# Antibody Fv against a PemK/MazF-family toxin: a mutation-by-mutation walkthrough

Target, a type II toxin-antitoxin system toxin of the PemK/MazF family from Sphingomonadales: MTVFEPGAIVHAPFPHVERAVIVRRPALILATFDTQDTGIGPLAWALMITNAARPAWRGDVLIPDAESIGLLIPSKVRTAKVTTIATGDAIRIGRLDGRVWTEVRSIVLDALDIC

Starting antibody Fv, heavy and light: VH: DVQLQESGPSLVKPSQTLSLTCSVTGDLLSNVGWSWIRKFPGNRLEYMGFVHTSDNYFYNPSLKSRISITRDTSKNQYYLDLNSVTTEDTATYYCANYNLVYWGQGTLVTVSA VL: DIVLTQSPATLSVTPGNSVSLSCRASQSIENNLHWYQQKSHESPRLLIKYASYRNSGIPSRFSGSGSGTDFTLSINSVETEDFGMYFCQQFYQNPKTFGGGTKLEIK

Structure prediction before any mutation:
Amino acid sequence: MTVFEPGAIVHAPFPHVERAVIVRRPALILATFDTQDTGIGPLAWALMITNAARPAWRGDVLIPDAESIGLLIPSKVRTAKVTTIATGDAIRIGRLDGRVWTEVRSIVLDALDIC
Amino acid sequence: DVQLQESGPSLVKPSQTLSLTCSVTGDLLSNVGWSWIRKFPGNRLEYMGFVHTSDNYFYNPSLKSRISITRDTSKNQYYLDLNSVTTEDTATYYCANYNLVYWGQGTLVTVSA
Amino acid sequence: DIVLTQSPATLSVTPGNSVSLSCRASQSIENNLHWYQQKSHESPRLLIKYASYRNSGIPSRFSGSGSGTDFTLSINSVETEDFGMYFCQQFYQNPKTFGGGTKLEIK
């Protein structure tokens, strides 16, 4: 039902690692998978989006003009933090600029040894 | 340059349904979910819920099954229906985007016999 | 529901002085807190995002701090246009909730 294109930015529910509570966080959609036979609903691979001010990791990609694309604070894509999310509960908030998306995609492909 | 405007009746009788419309203009790509909030006399704000799609919405449990938030994307309009109102539902009603950055001007609805 | 307790309920200040407004959450909300200003007959205006980030167009005399359960909105050198209601709002989990507000008024 809910399908997001690669490069979409969503606000998605995540289980809290230490509490039995769901928190919503921004994430970047890499790919969506149809799970029609499972009763689970569609899934996506996503990269975490975090505050740009957090200490840099190798592979972090800054998001220029984050507020213009629906992120409320300066933000970056943390390419080292991949996760699976249920897209049925995700809310679209924006889309990465093509240049930034190309940079992120290149880093991911390089990590998979596909370049 | 996102603009929101509430419209609907300013007076509703007890036991009737309160129905409001939010009309939205401007760039909406980053703001695809929409919320309703109300402010009671005495300055208490209550988040009522949001709609993103028919299957992706949230209603405040305090309102139980009395609330419905729906959308008509062809008109860029979003609707609040609150059933079985009482005088305790007298409030100023605001529409806003999902993350509560853009707010309408608000509309006062009085529930009175 | 996460309860946000604002104090004081009313704060009287002479323009030019500085003030601090408190918001306390009933459980940790990390930095998932917004501050709003609402003047008479207006809609809420977003001041501070994520506890400490000023929204576009907000004067630099407004600042926010705190994380976890204790949050502060500071107004350095209050101006006459700053009088009105101030609300904190958490978005850590649904339902989103608001504090009871602090009224900032002229002394």
């Amino acid at each position: 039902m809910t399908v997001f294109e690669p490069g979409a930015i969503v606000h998605a529910p995540f289980p809290h690692v230490e509490r039995a509570v769901i928190v919503r966080r921004p994430a970047l959609i890499l790919a969506t998978f149809d799970t029609q036979d499972t009763g689970i609903g569609p899934l996506a691979w996503a990269l975490m989006i975090t505050n740009a001010a957090r200490p840099a990791w190798r592979g972090d990609v800054l998001i220029p003009d984050a507020e213009s694309i629906g992120l409320l604070i300066p933000s970056k894509v943390r390419t080292a933090k991949v996760t699976t999310i249920a897209t049925g509960d995700a809310i679209r908030i924006g889309r990465l600029d093509g240049r930034v998306w190309t940079e992120v995609r290149s880093i991911v492909l390089d990590a998979l040894d596909i370049c | 340059d996102v603009q929101l405007q509430e419209s609907g009746p300013s007076l509703v009788k007890p036991s009737q349904t309160l129905s409001l419309t939010c009309s939205v203009t401007g760039d909406l790509l980053s703001n695809v979910g929409w919320s309703w909030i109300r402010k009671f006399p005495g300055n208490r704000l209550e988040y009522m819920g949001f709609v993103h799609t028919s299957d992706n919405y949230f209603y405040n449990p305090s309102l139980k099954s009395r609330i419905s938030i729906t959308r008509d994307t062809s008109k860029n309009q979003y609707y609040l229906d609150l059933n079985s109102v009482t005088t305790e539902d007298t409030a100023t009603y605001y529409c806003a985007n999902y993350n509560l950055v853009y707010w309408g001007q608000g509309t006062l609805v009085t529930v009175s016999a | 529901d996460i309860v946000l307790t604002q104090s004081p309920a009313t704060l009287s200040v002479t323009p030019g002085n500085s003030v601090s407004l408190s918001c306390r959450a009933s459980q940790s909300i990390e930095n998932n807190l917004h501050w709003y200003q609402q003047k008479s007959h207006e809609s809420p205006r977003l001041l501070i995002k994520y506890a400490s980030y000023r929204n576009s167009g907000i004067p630099s005399r407004f600042s926010g701090s705190g994380s976890g359960t204790d949050f502060t909105l500071s107004i350095n050198s209050v101006e006459t246009e700053d009088f009105g209601m101030y609300f904190c709002q958490q978005f850590y989990q649904n339902p989103k909730t608001f504090g009871g507000g602090t009224k900032l008024e002229i002394k």

Residues are numbered sequentially along each chain, not by an antibody scheme. All structures and binding effects here are computed; nothing has been tested in the lab.

The site on the toxin mixes greasy residues (L72, I73, P74, I91, I93) with charged ones (R24, R25, E67, D89, R92). In the starting model, heavy F50 and H52 pack on I91, heavy N56 reaches D89 and A90, and heavy Y98 sits on H11 and I91. Heavy N99 and V101 cover L72. On the light side, E30 pairs with R25 and K49 with E67, Y50 and Y53 cover L72, I73 and P74, and Y92 reaches H16 and V23. Each candidate below is compared with the parent, meaning the best design so far.

## 1. Heavy D55→E with light E30→L

Introducing this pair into the binder is predicted to decrease its affinity for the target by a large margin. In the parent, light E30 (CDR-L1) forms a salt bridge with the toxin's R25, while heavy D55 (CDR-H2) only grazes M1. The variant's placement is too uncertain to read new contacts. Leucine cannot pair with an arginine, which may be the main cost, but the two mutations were not separated. The parent stays.

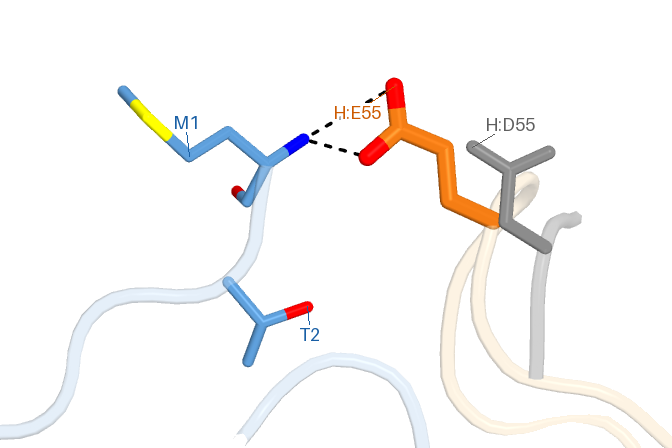
Heavy D55→E near the toxin's M1 and T2; the old side chain is gray, the new one orange and the target blue. The close-ups each come from a single predicted structure, whose polar contacts are dashed; the text follows the consensus of the predictions, so the two can differ.

## 2. Light Y53→R

It seems that Y53→R, when placed in the parent, is strongly unfavorable to predicted binding. Light Y53 (CDR-L2) hydrogen-bonds to the toxin's N51 and packs on I73 and P74. No reliable pose emerges for R53. A likely reason is that a charged chain replaces an aromatic ring on a greasy patch. The parent stays.

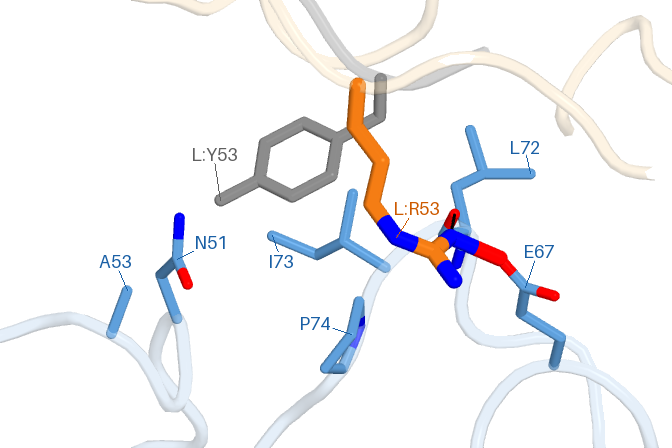
Light Y53→R, with the toxin's N51, A53, E67, L72, I73 and P74.

## 3. Heavy N99→Q

Scored the N99→Q variant; predicted verdict: beneficial. Heavy N99 (CDR-H3) packs on the toxin's L72. Q99 keeps that contact and adds I93. Glutamine carries the same amide on a longer chain, so the extra reach probably helps. Q99 is carried forward in the new parent.

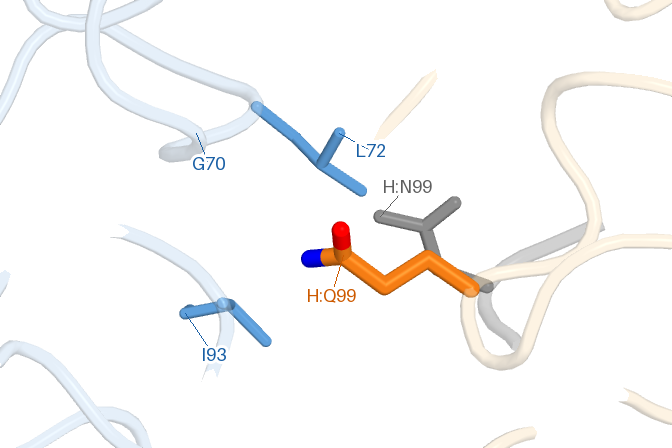
Heavy N99→Q beside the toxin's G70, L72 and I93.

## 4. Heavy T53→S

T53→S vs. the parent, predicted binding: about a tie. Heavy T53 (CDR-H2) makes only a marginal contact with the toxin's T2, and S53 does the same. Serine is a slightly smaller hydroxyl residue, so little seems to be at stake here. The parent stays.

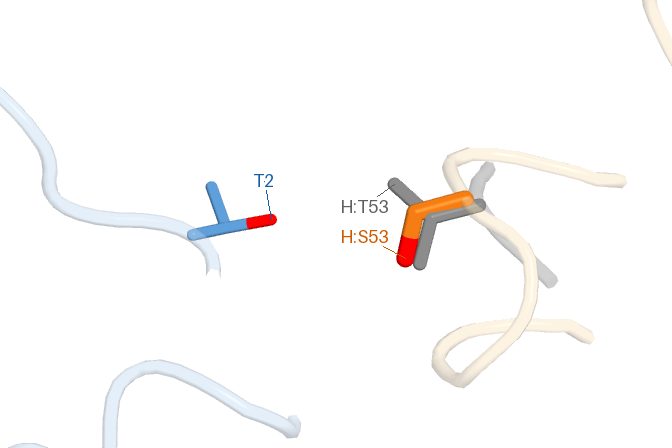
Heavy T53→S near the toxin's T2.

## 5. Light K49→S

Introducing K49→S into the binder leaves its predicted affinity for the target about unchanged. Light K49 (framework) has a salt bridge with the toxin's E67, a hydrogen bond to the backbone of L72, and packing on L72. S49 keeps only the hydrogen bond. Elsewhere, heavy L29 now packs on G94 and the backbone of heavy S30 hydrogen-bonds to R92, gains that may offset the loss. The parent, with K49, stays.

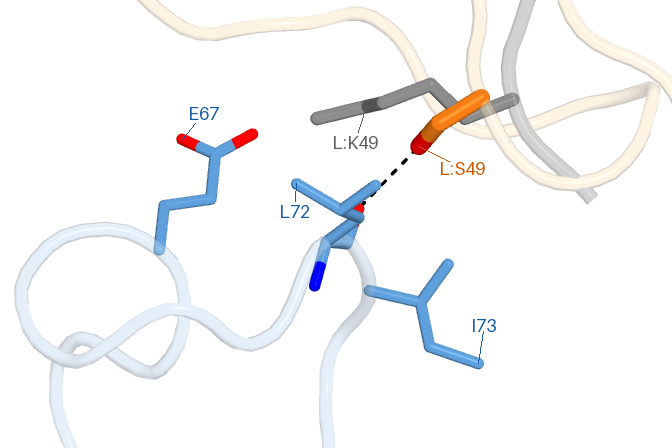
Light K49→S, with the toxin's E67, L72 and I73.

## 6. Heavy L29→W with light Y53→L

It seems that this pair, when placed in the parent, is strongly unfavorable to predicted binding. Heavy L29 (CDR-H1) merely brushes the toxin's R92, whereas light Y53 holds N51, I73 and P74. The variant's contacts cannot be read with confidence. Leucine is greasy but cannot hydrogen-bond to N51, a plausible part of the cost; the tryptophan's share is unknown. The parent stays.

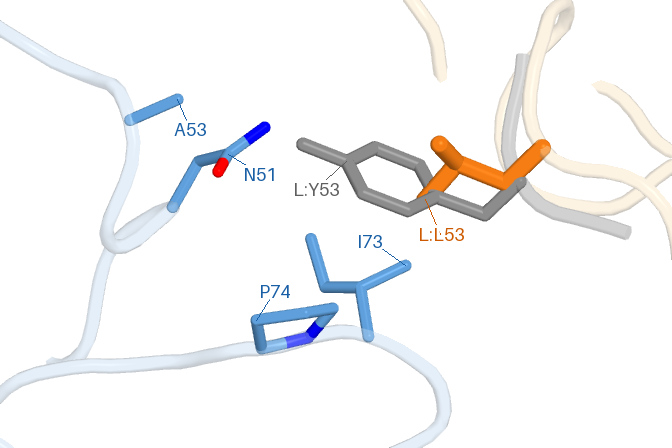
Light Y53→L, with the toxin's N51, A53, I73 and P74.

## 7. Heavy V32→S with heavy Y98→R

Scored the double variant; predicted verdict: strongly detrimental. Heavy Y98 (CDR-H3) hydrogen-bonds to the toxin's H11 and packs on H11 and I91, while heavy V32 (CDR-H1) has slight contact with R92. The new side chains have no dependable placement. Giving up the aromatic ring at 98 is the likelier problem, though the pair leaves this open. The parent stays.

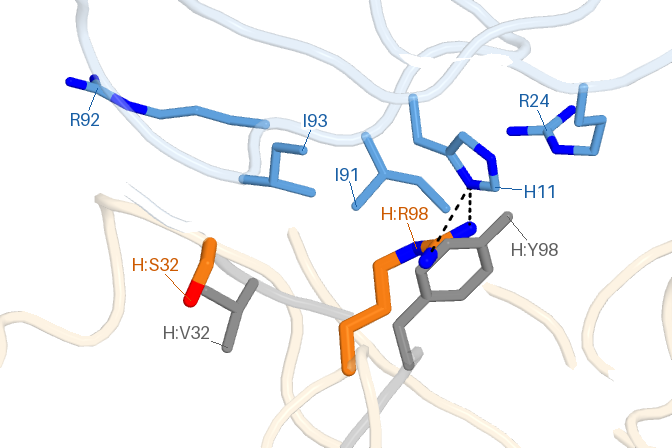
Heavy Y98→R and V32→S, with the toxin's H11, R24, I91, R92 and I93.

## 8. Heavy L29→Q with light Y92→H

This pair vs. the parent, predicted binding: a large advantage to the parent. Light Y92 (CDR-L3) hydrogen-bonds to the toxin's H16 and packs on V23; heavy L29 contributes little, next to R92. The model gives no trustworthy position for either replacement. Histidine is smaller and more polar than tyrosine, so it may cover V23 less well, but the blame cannot be divided. The parent stays.

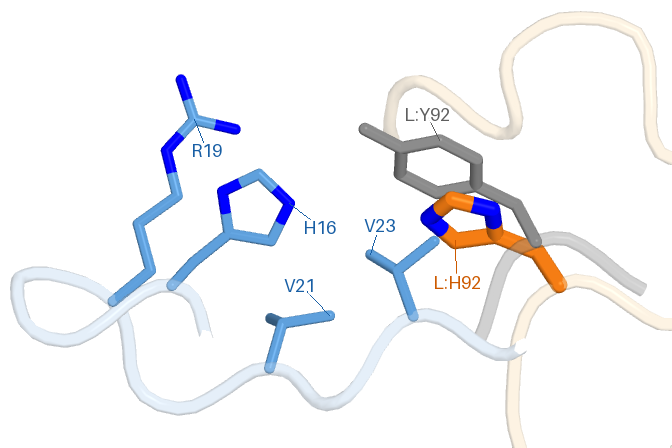
Light Y92→H, with the toxin's H16, R19, V21 and V23.

## 9. Heavy Y98→S with light K49→R

Introducing this pair into the binder is predicted to decrease its affinity for the target greatly. Heavy Y98 holds the toxin's H11 and I91; light K49 holds E67 and L72. The variant's pose is not reliable. Arginine keeps the positive charge at 49, and even serine was tolerated there, so suspicion falls on losing the ring at 98. That remains an inference. The parent stays.

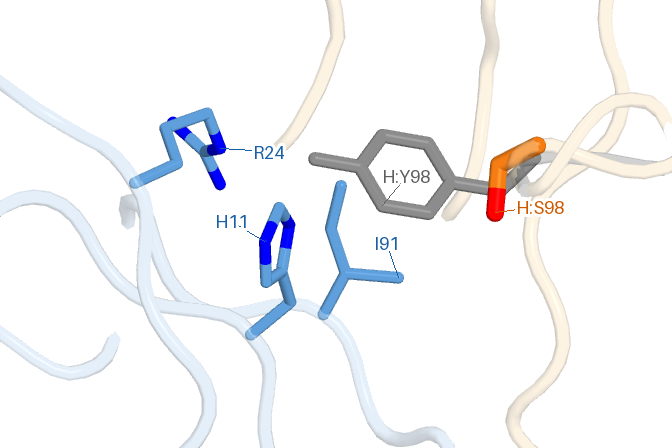
Heavy Y98→S laid onto the earlier design's pose, with the toxin's H11, R24 and I91.

## 10. Heavy N56→K

It seems that N56→K, when placed in the parent, is strongly unfavorable to predicted binding. Heavy N56 (CDR-H2) hydrogen-bonds to the backbone of the toxin's G88 and A90 and packs on G88 and D89. K56 has no well-defined pose. Its positive charge might be expected to suit D89, so charge alone does not explain the result; the longer chain may simply fit poorly. The parent stays.

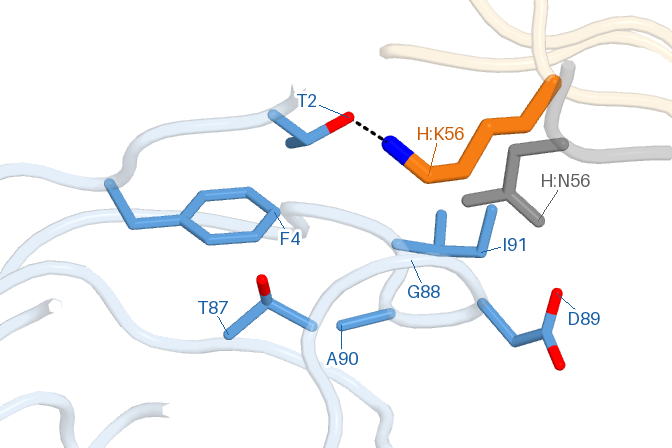
Heavy N56→K, with the toxin's T2, F4, T87, G88, D89, A90 and I91.

## 11. Light N31→R

Scored the N31→R variant; predicted verdict: inconsequential. Light N31 (CDR-L1) touches the toxin's N51 only lightly, and R31 makes no lasting contact. Around it, light H34 and F91 begin to pack on L72 while light Y50 stops doing so. These shifts may cancel out. The parent stays.

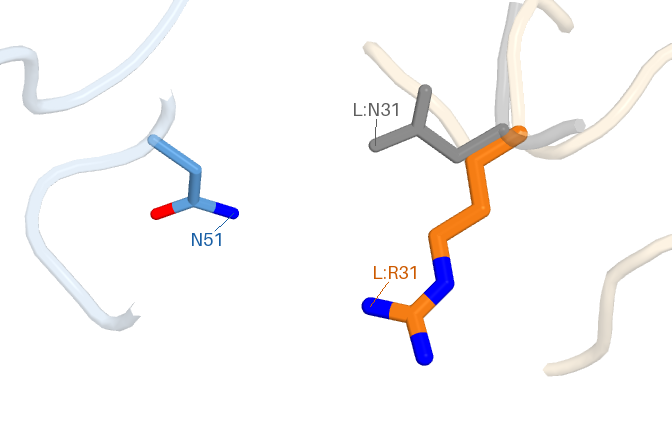
Light N31→R near the toxin's N51.

## 12. Heavy N56→H with light S28→R

This pair vs. the parent, predicted binding: roughly a tie. H56 keeps the hydrogen bonds to the backbone of the toxin's G88 and A90, and packs on D89, A90 and I91. Light S28 (CDR-L1) has a faint contact with R19, which R28 does not hold. Histidine, polar and more compact than lysine, apparently can fill asparagine's role. The parent stays.

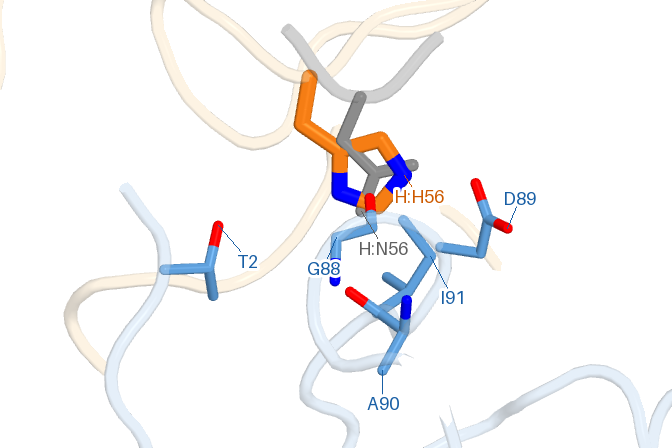
Heavy N56→H, with the toxin's T2, G88, D89, A90 and I91.

## 13. Heavy G33→Y with light S28→T

Introducing this pair into the binder is predicted to decrease its affinity for the target sharply. Heavy G33 (CDR-H1) lies close to the toxin's I91 with minimal contact, and light S28 is similarly peripheral near R19. The variant cannot be placed confidently. Serine to threonine is a small change, so the bulky tyrosine replacing glycine is the likelier culprit. The parent stays.

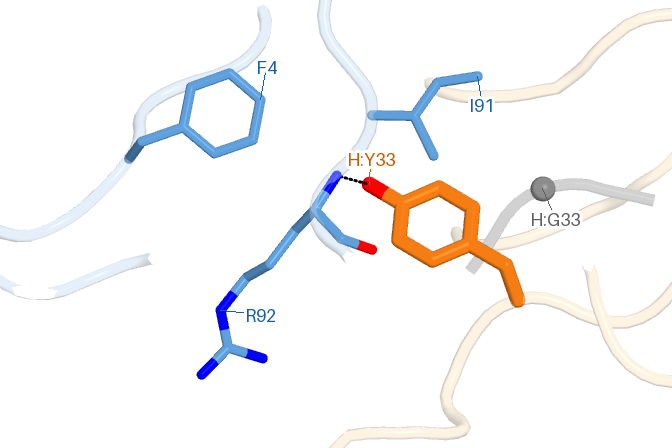
Heavy G33→Y, with the toxin's F4, I91 and R92.

## 14. Light N32→D

It seems that N32→D, when placed in the parent, is favorable to predicted binding. Neither N32 (CDR-L1) nor D32 shows a steady contact with the toxin in this comparison, so the contacts do not explain the gain. The added negative charge may suit a surface with several arginines. D32 joins Q99 in the new parent.

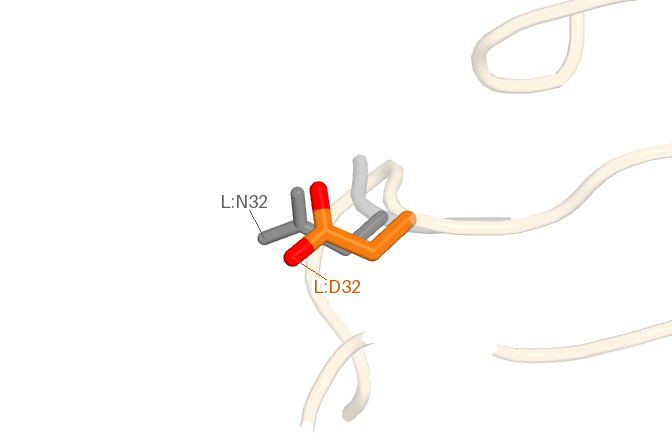
Light N32→D, with no target residue close enough to be drawn.

## 15. Heavy S54→P

Scored the S54→P variant; predicted verdict: inconsequential. Heavy position 54 (CDR-H2) has no steady contact with the toxin before or after. Nearby heavy H52 loses a hydrogen bond to the backbone of R92, yet the overall estimate hardly moves. The parent stays.

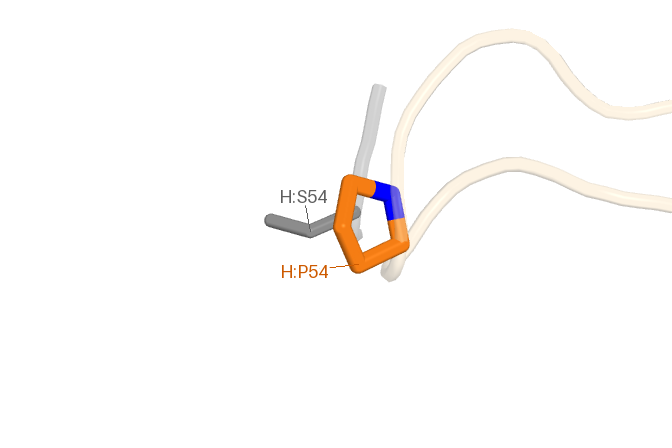
Heavy S54→P, with no target residue close enough to be drawn.

## 16. Heavy L29→Y with light Y50→N

This pair vs. the parent, predicted binding: a large advantage to the parent. Light Y50 (CDR-L2) packs on the toxin's L72 and I73; heavy L29 just reaches I93 and G94. No firm pose is available for the variant. Asparagine is small and polar, a poor substitute for an aromatic ring on greasy residues, though Y29 may share the blame. The parent stays.

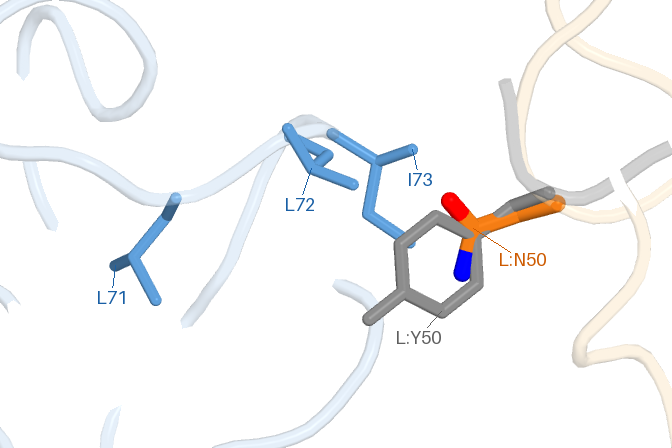
Light Y50→N, with the toxin's L71, L72 and I73.

## 17. Light S28→D with light Y53→G

Introducing this pair into the binder is predicted to decrease its affinity for the target by a wide margin. D28 gains a salt bridge, packing and a backbone hydrogen bond with the toxin's R19, and light Y92 also hydrogen-bonds to R19. G53, however, loses N51, I73 and P74. The new charge pairing apparently does not make up for the missing tyrosine. The parent stays.

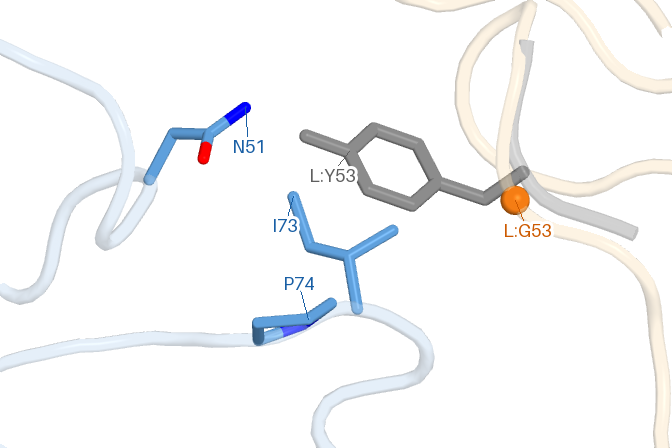
Light Y53→G, with the toxin's N51, I73 and P74.

## 18. Heavy V32→Q with light N94→L

It seems that this pair, when placed in the parent, is favorable to predicted binding. Heavy position 32 still only skims the toxin's R92, and light position 94 (CDR-L3) still only skims R24. The contacts therefore do not explain the gain, and it cannot be assigned to either mutation. Both are carried forward.

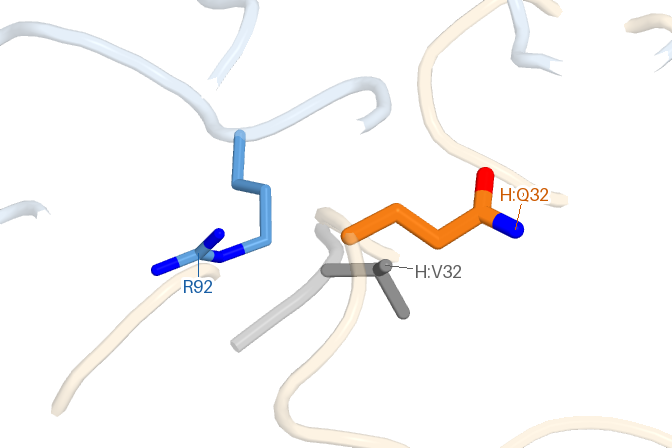
Heavy V32→Q near the toxin's R92.

## The final design

The best design carries heavy V32→Q and N99→Q with light N32→D and N94→L. It is predicted to bind far better than the start, with moderate confidence in its interface. Here light D32 does form a salt bridge with the toxin's R25, alongside E30, and heavy Q99 also hydrogen-bonds to the backbone of G70.

Final Fv, heavy and light: VH: DVQLQESGPSLVKPSQTLSLTCSVTGDLLSNQGWSWIRKFPGNRLEYMGFVHTSDNYFYNPSLKSRISITRDTSKNQYYLDLNSVTTEDTATYYCANYQLVYWGQGTLVTVSA VL: DIVLTQSPATLSVTPGNSVSLSCRASQSIENDLHWYQQKSHESPRLLIKYASYRNSGIPSRFSGSGSGTDFTLSINSVETEDFGMYFCQQFYQLPKTFGGGTKLEIK

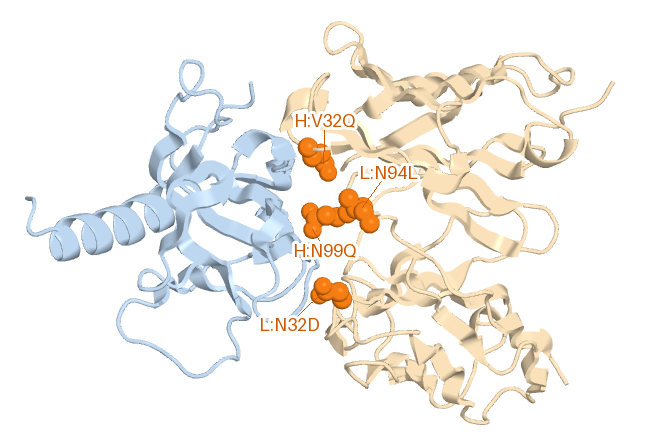
The whole final complex, target pale blue and binder pale orange, with side chains that differ from the start as orange spheres.

## What this target wants from a binder

The predictions favor aromatic side chains over the greasy patches. Light Y53 is the clearest case: arginine alone, and leucine or glycine in pairs, all come out far worse. Heavy Y98 on H11 and I91, light Y50 on L72 and I73, and light Y92 by V23 look similar, but were changed only in pairs.

Heavy 56 favors a compact polar residue that can hydrogen-bond to the backbone of G88 and A90: asparagine or histidine, not lysine. Heavy 99 favors glutamine, long enough to touch both L72 and I93. Near R25, acids at light 30 and 32 look useful, with firmer support for D32, which was tested alone. Light K49 pairs with E67 but seems replaceable.

Best avoided are charge or lost bulk at light 53, and probably bulk at heavy 33. Every replacement of heavy L29 coincided with a large predicted loss, always beside a second mutation, so leaving it alone is merely cautious.